Side-chain swaps in a minibinder against a glutamine amidotransferase

The starting design was a 67-residue minibinder that sat with its three strands and a helix against a glutamine amidotransferase from Armatimonadota. All structures and changes in binding described here were computed, not measured.

Target sequence (possibly one domain of the protein): MIVYVGFAQRDEWANWAAVYARHAERFEAASGRRCLTVPYDMAEPDLMDRLEPEAVALSGFARSFETYDPADLAPILAWVRTAQTTPILAICGSHQLIGYLFNGETEDGRRLEDRPMRLRRHGEPIVNADYHPEHFMERGFYELEIVEEDPLFAGCGRPPIVMESHYCEIKRLPPGFRLLASTPECRIQAMRHTERPLVGVQFHPEDYTEAFPDGRRILEAFFAEHLTEPVATSSQQHTPAPCR

Starting design: MLKNYFRVYYKDKNGHYEFFEVYSDSPELTEEEIKKGFKEFLEFIGVDPDDEESHEFIVDNPGYIYI

Folding the sequences together gives this model.
């Protein structure tokens, strides 16, 4: 079973439910597993251990880090610290959260802050006046610069083309991670932990189209690398061999 | 009211595929609907519509939405 941890806050969950259902269907299609969506503030270690996920995806965010109570983030962060063998794909806001965690920036219990990309240049649009209006946004399908070849990109075109939708980024590659991909505006587009099956991506592999399919291929590659083949459940495989 | 929802992608002047949203009663967008949506989007983001003449559009139809 795949567990998809959604980072929409309680008061916006209804607005995101259909989007999370669409993501979960795509994770099911890419993995051959069933997918269960869990709110981030319920994803504490005891629940996650009981669910026994074969892999976990962590969603992007719709709100700035400043809006998150550290007490509400603490359970999922505690689980991530202990999940040494569980495969994790952290997406967009969750990719940045992994950056904060492994850079030691969650230890004092203070609110996290957004770290925007560069300021807008003359003529660059304001896409959302209420969310970092002075800062540049990567929005739409972008070519990835592969810094290090990785199984994650094996099925992709060259260059891979993926959906971006972000104002903020990881500023410093955390210890124990390798840098896999960049864009000209955002250096840390993909990173992989050197010892754990933990991958973070700034882009949205779950938001692919027929015209731009590389996100799907990245999901397929992630699950193919980290999941064991499912045991076939046909009656032939569950039937004991007859004694002759 | 139930509408067909579209994302329409175009290559911006920086070479990236930006997109705008179009809602239509029809299951397929007309060229006129695409051009209208593009102009409205450029105005929304503060770009002079007369300065953008790209006509190569990629249409994605993820489904229906109530608006």
């Amino acid at each position: 079973m795949i567990v998809y941890v959604g980072f929409a806050q309680r008061d916006e969950w209804a607005n995101w439910a259909a989007v999370y259902a669409r993501h979960a269907e795509r994770f099911e299609a890419a993995s051959g597993r069933r997918c269960l969506t869990v709110p981030y503030d319920m994803a504490e270690p005891d629940l996650m251990d009981r669910l026994e996920p074969e892999a976990v995806a962590l969603s992007g965010f719709a709100r700035s880090f400043e809006t998150y109570d550290p007490a509400d983030l603490a359970p999922i962060l505690a689980w991530v610290r202990t999940a040494q063998t569980t495969p994790i794909l952290a997406i967009c806001g969750s990719h940045q959260l992994i950056g904060y965690l492994f850079n030691g920036e969650t230890e004092d219990g203070r609110r996290l802050e957004d770290r925007p990309m560069r300021l807008r240049r003359h003529g660059e649009p304001i896409v959302n006046a209420d969310y970092h209006p002075e800062h540049f946004m990567e929005r739409g399908f972008y070519e990835l610069e592969i810094v290090e070849e990785d199984p994650l990109f094996a099925g992709c075109g060259r260059p891979p083309i993926v959906m971006e939708s972000h104002y903020c980024e990881i500023k410093r590659l955390p210890p124990g991670f390798r840098l896999l991909a960049s864009t000209p505006e955002c250096r840390i587009q993909a990173m992989r932990h050197t010892e754990r099956p933990l991958v973070g991506v700034q882009f949205h592999p779950e938001d692919y189209t027929e015209a731009f399919p590389d996100g799907r291929r990245i999901l397929e590659a992630f699950f193919a690398e980290h999941l064991t083949e499912p045991v076939a459940t046909s009656s032939q495989q569950h039937t004991p061999a007859p004694c002759r | 009211m139930l509408k067909n929802y579209f994302r329409v992608y175009y290559k911006d002047k920086n070479g990236h595929y930006e997109f705008f949203e179009v809602y239509s009663d029809s299951p397929e967008l007309t060229e006129e609907e695409i051009k209208k949506g593009f102009k409205e989007f450029l105005e929304f983001i503060g770009v002079d519509p007369d300065d953008e003449e790209s006509h190569e559009f990629i249409v994605d139809n993820p489904g229906y939405i109530y608006i």

The binder's second strand made backbone hydrogen bonds from Y17 to target F141 and from F19 to target R139. Along it, H16 lay against target Y142 and E18 formed a salt bridge with target R139. On the first strand, R7 paired with target D207, and Y9 rested among target F141, M163, T209 and F212. Binder I45 on the helix met target P125, while I58 and D60 on the third strand met target F212 and T209, respectively.

The first candidate combined R7N, F19Q and P62V, and its predicted effect on binding was strongly unfavorable. Binder R7 had supplied the charge opposite target D207, F19 had covered target R139, G140 and M163, and P62 had only grazed target R22. The variant could not be placed reliably. Losing a salt bridge and an aromatic contact was a plausible cause, but no single swap could be blamed.

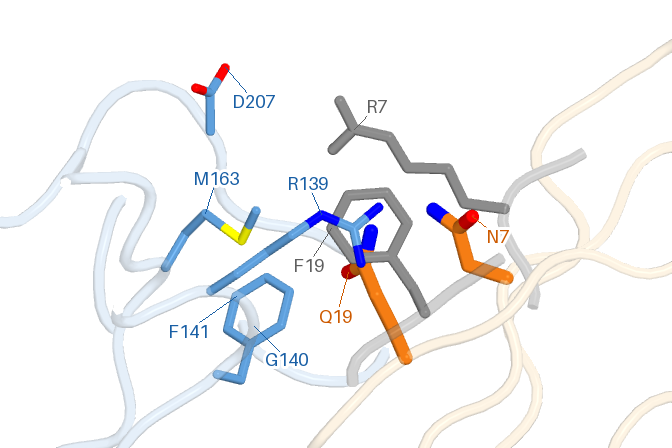
F19Q and R7N are shown near target R139, G140, F141, M163 and D207, with old side chains in gray, new ones in orange and target residues in blue. Throughout, dashed lines are the polar contacts of just the one model drawn; a bond that most other predictions lack is treated as absent in the text.

Predicted affinity for the Y9F, H16K and P27D candidate stayed about the same. Binder F9 kept target F141 and M163 but lost T209 and F212, and K16 lay against target Y142 as the histidine had. Loop position 27 made no lasting contact, and binder P62 settled against target R22. The starting design remained the running best.

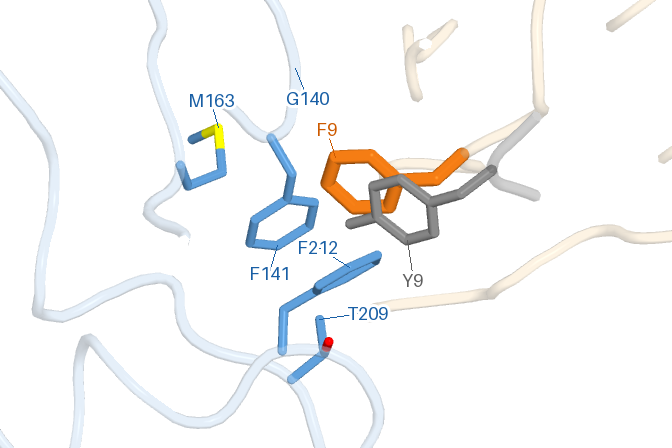
Y9F is shown with target G140, F141, M163, T209 and F212.

For P27D alone, the computed call was no real difference. The pose shifted, but neither proline nor aspartate in this binder loop held a steady contact with the target. The swap was not kept.

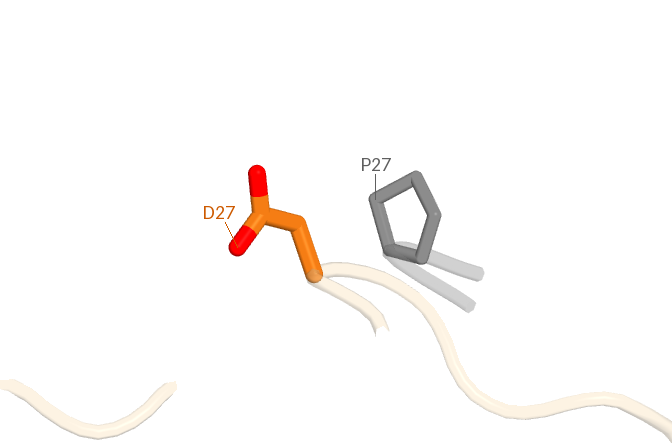
P27D is shown with no target residue close enough to be drawn.

The E18R swap was predicted to be strongly unfavorable for binding. Binder E18 had lain along target R139 and paired with its charge, whereas the variant yielded no dependable pose. Putting one arginine beside another probably turned attraction into repulsion.

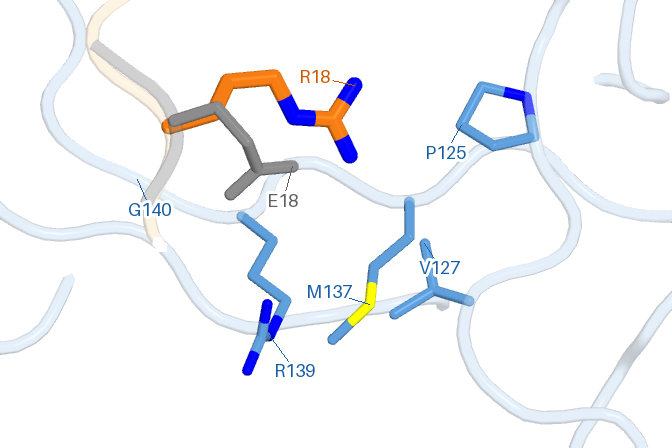
E18R is shown with target P125, V127, M137, R139 and G140.

Predicted affinity for the E18Y candidate went down, and its placement was also uncertain. Tyrosine can stack against arginine, but it cannot replace the salt bridge to target R139. The result suggested that removing the binder's negative charge here was costly even without reversing it.

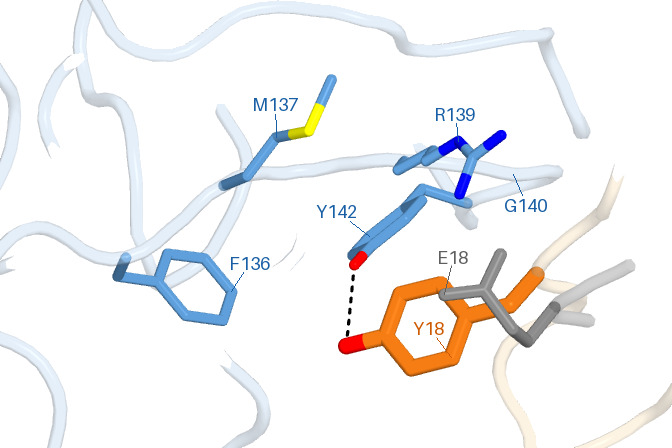
E18Y is shown with target F136, M137, R139, G140 and Y142.

For H16L, I45M and D60Q together, the computed call was far worse. The original residues had touched target Y142, P125 and T209, respectively, and no trustworthy pose emerged for their replacements. Because the swaps fell on three separate parts of the interface, the loss could not be assigned to one. The starting design was still the running best.

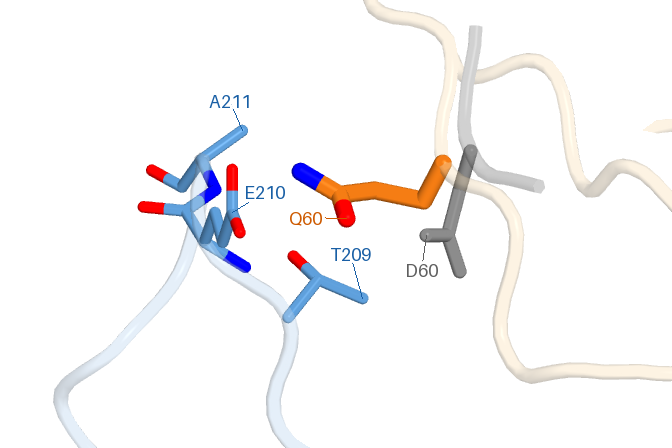
D60Q is shown with target T209, E210 and A211.

The combination of Y17V, P62M and Y64T was predicted to be strongly favorable for binding. Binder V17 kept the backbone hydrogen bond to target F141 and the contact with F212, and it added packing against F141. Valine favors strands and may have fitted the two aromatic rings better than tyrosine did. On the third strand, P62 had only brushed target R22, while M62 lightly touched target A18, V19, R22 and D207. Binder T64 grazed target N15, A18 and V19, where Y64 had made no lasting contact. The gain could not be divided among the swaps, and all three were carried into the new running best.

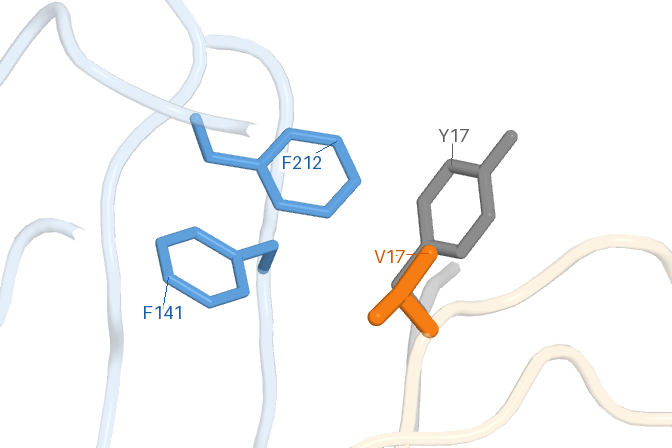
Y17V is shown with target F141 and F212.

Predicted affinity for the H16K candidate went down. In the running best, binder H16 hydrogen-bonded to the backbone of target R139 and lay against G140 and Y142. Lysine touched and hydrogen-bonded to target Y142 but gave up the other contacts. Histidine had lacked those contacts in the starting design, which might explain why an earlier candidate containing H16K had shown no net cost.

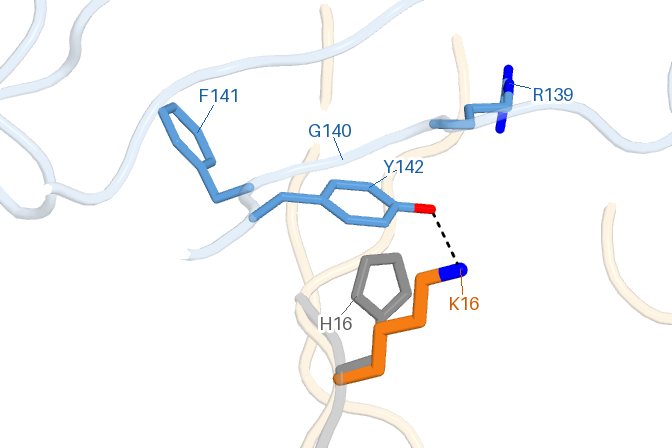
H16K is shown with target R139, G140, F141 and Y142.

For R7Q, F44L and I45P, the computed call was far worse, and the variant had no reliable pose. Binder R7 had paired with target D207. On the helix, F44 had skimmed target I126, V127 and A129, and I45 had skimmed target P125, I126 and V127. Glutamine lacks the charge for a salt bridge and proline tends to disrupt helices, so either could have contributed, as could the loss of the aromatic ring.

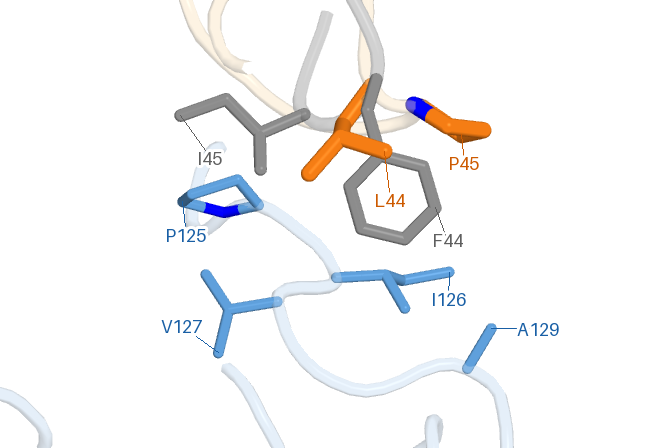
I45P and F44L are shown with target P125, I126, V127 and A129, with the variant laid onto the earlier design's pose.

The modelled effect of V17H on binding was unfavorable. Histidine preserved the backbone hydrogen bond to target F141 and the contact with F212, but it no longer packed against F141. Elsewhere, binder N61 lost its backbone hydrogen bond to target R22, and binder Y66 lost contact with target N15. Neither tyrosine nor histidine had packed against both target rings, suggesting that a compact hydrophobic side chain suited this spot.

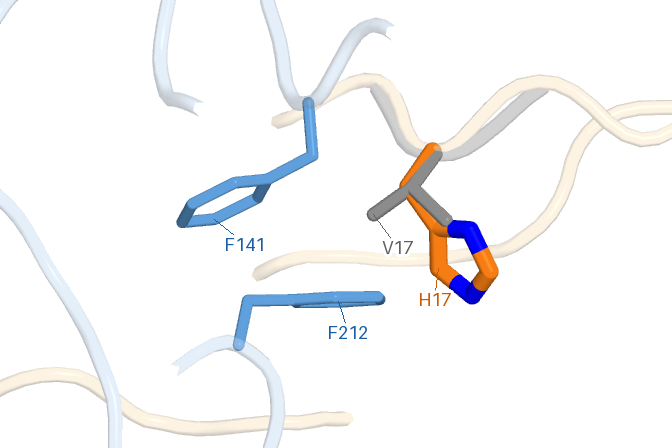
V17H is shown with target F141 and F212.

Predicted affinity for the Y5I, H16L and N61Q candidate fell sharply. Binder Y5 had lightly touched target W16 and V19, H16 had bonded to the backbone of target R139, and the backbone of N61 had bonded to target R22. The new contacts could not be established. Leucine cannot make histidine's side-chain hydrogen bond, and both candidates containing H16L fared badly, although neither isolated it.

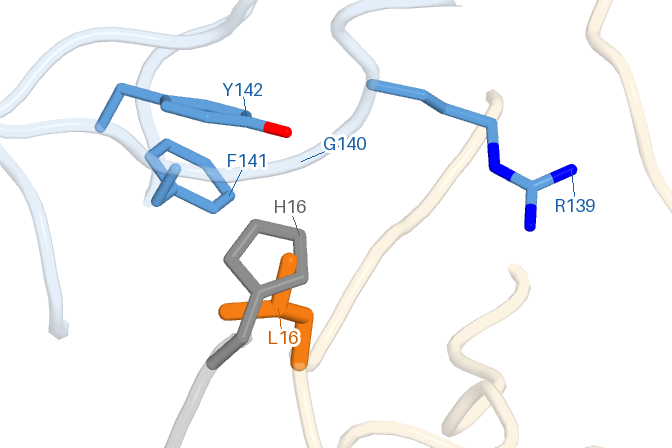
H16L is shown with target R139, G140, F141 and Y142.

For Y5I, Y9F and F44D, the computed call was far worse. Binder I5 lost the tyrosine's light contacts with target W16 and V19, and F9 kept target F141 and T209 but lost M163. Binder D44 grazed only target I126, where phenylalanine had also reached V127 and A129. Elsewhere, binder F19 gained target M163 and binder Y66 lost target N15. Since Y9F had been tolerated in another combination, the likelier causes were the shorter side chain at position 5 or the new charge beside a nonpolar target loop.

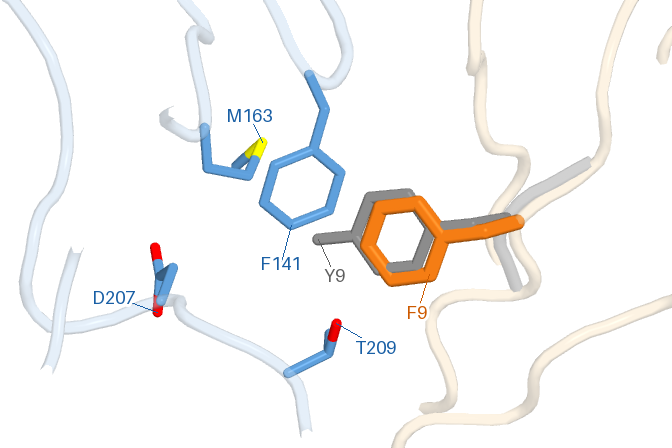
Y9F is shown with target F141, M163, D207 and T209.

The N61F swap was predicted to be about neutral for binding. This third-strand position bonded to target R22 through its backbone, so the bond survived a very different side chain. Binder M62 came to rest more firmly against target R22, with no clear benefit, and the swap was not kept.

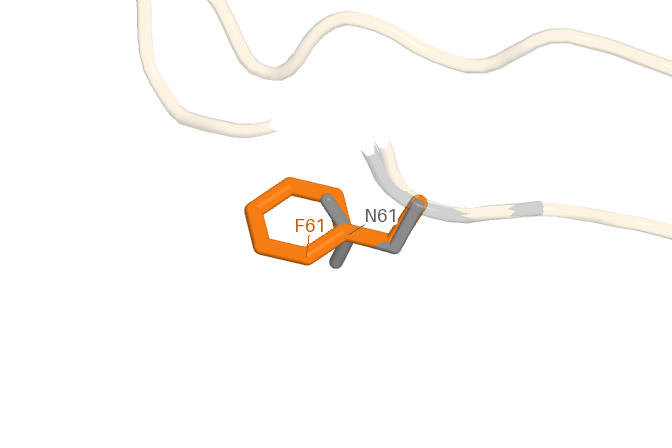
N61F is shown with no target residue near enough to be drawn.

Predicted affinity for the D60E candidate dropped steeply. In the running best, binder D60 formed a salt bridge with target R22 and lay against T209, but the glutamate variant could not be placed with confidence. The swap kept the charge and added just one methylene group, which suggested that side-chain length mattered here.

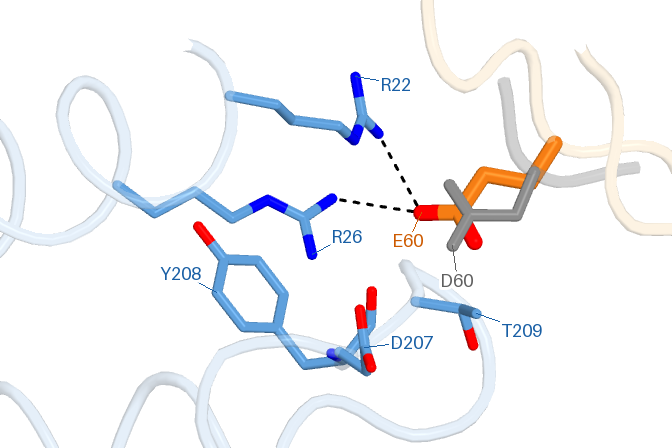
D60E is shown with target R22, R26, D207, Y208 and T209.

For I65M, the computed call was better, and this candidate became the running best. On the binder's third strand, both side chains lay against N15 and W16 of a target helix, while binder Y9 lost its contact with target T209. These contacts did not explain the gain, though flexible methionine may have fitted the tryptophan more closely than branched isoleucine.

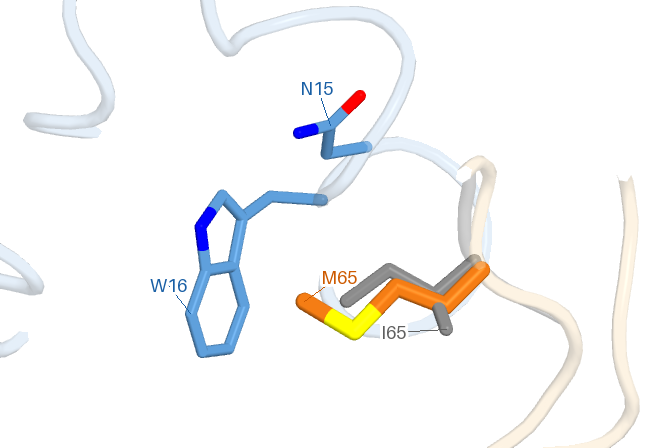
I65M is shown with target N15 and W16.

The modelled effect of Y9F alone on binding was roughly neutral. Both rings rested against target F141 and M163, implying that the hydroxyl added little. The running best kept its tyrosine.

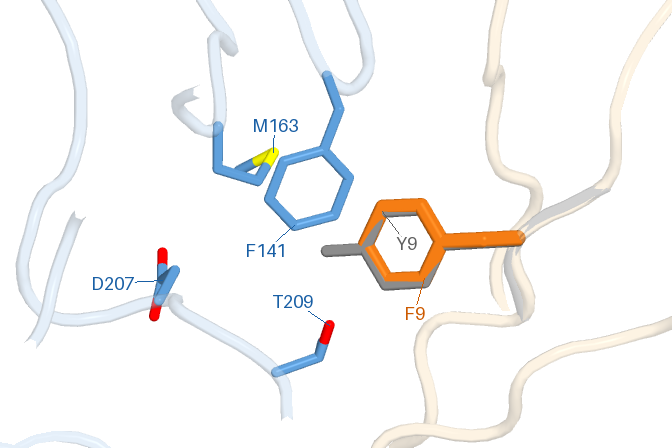
Y9F is shown beside target F141, M163, D207 and T209.

Predicted affinity for the E18S candidate went down. Serine hydrogen-bonded to the backbone of target R139 but lost the glutamate's salt bridge and packing. New contacts from binder Y9 to target T209 and from binder F19 to target M163 and S165 did not make up the difference. As with arginine and tyrosine, the missing negative charge was the likely cause, and E18 was retained.

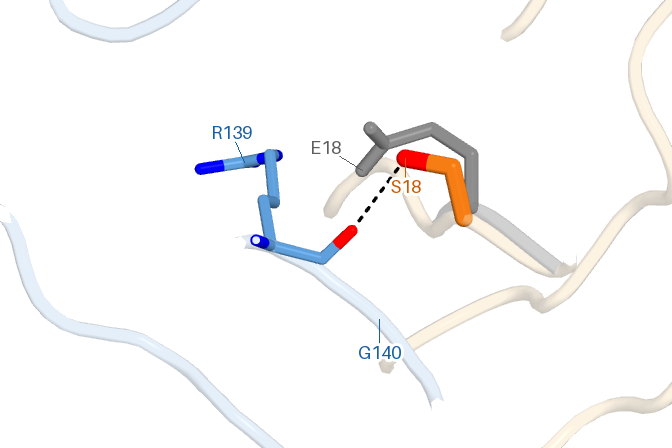
E18S is shown with target R139 and G140.

The best design overall carried Y17V, P62M, Y64T and I65M. It was predicted to bind far better than the starting design, and its interface was modelled with confidence.

Final design: MLKNYFRVYYKDKNGHVEFFEVYSDSPELTEEEIKKGFKEFLEFIGVDPDDEESHEFIVDNMGTMYI

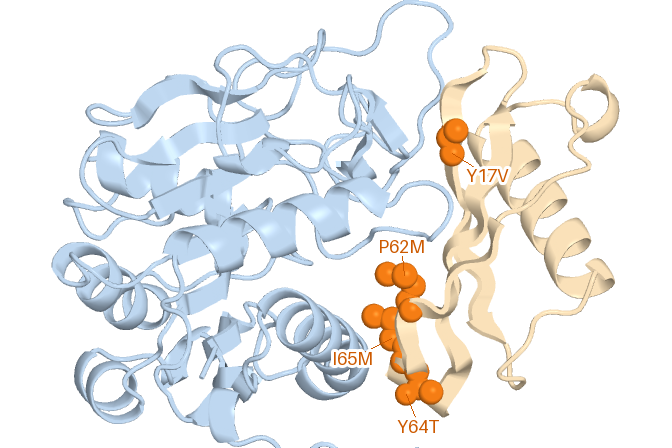
The whole final complex is shown with the target in pale blue, the binder in pale orange and the side chains that differ from the start as orange spheres.

The predictions favored a binder strand hydrogen-bonded along target R139 to Y142. On that strand they preferred histidine at 16 to reach the target backbone, a compact hydrophobic valine at 17 against target F141 and F212, and glutamate at 18 opposite target R139. On the third strand they favored aspartate at 60 between target R22 and T209, and methionine at 65 against target N15 and W16. Either tyrosine or phenylalanine served at binder position 9, against target F141 and M163. Binder M62 and T64 arrived together with V17, so their separate value remained unknown, while positions 27 and 61 tolerated the single swaps tried.

The predictions argued against removing or reversing the charge at binder position 18, lengthening the acid at 60, or placing lysine at 16 or histidine at 17. More tentatively, since these were changed only in combinations, they favored keeping binder R7 opposite target D207, F19 over target R139 and G140, Y5 near target V19, and the hydrophobic F44 and I45 beside target V127.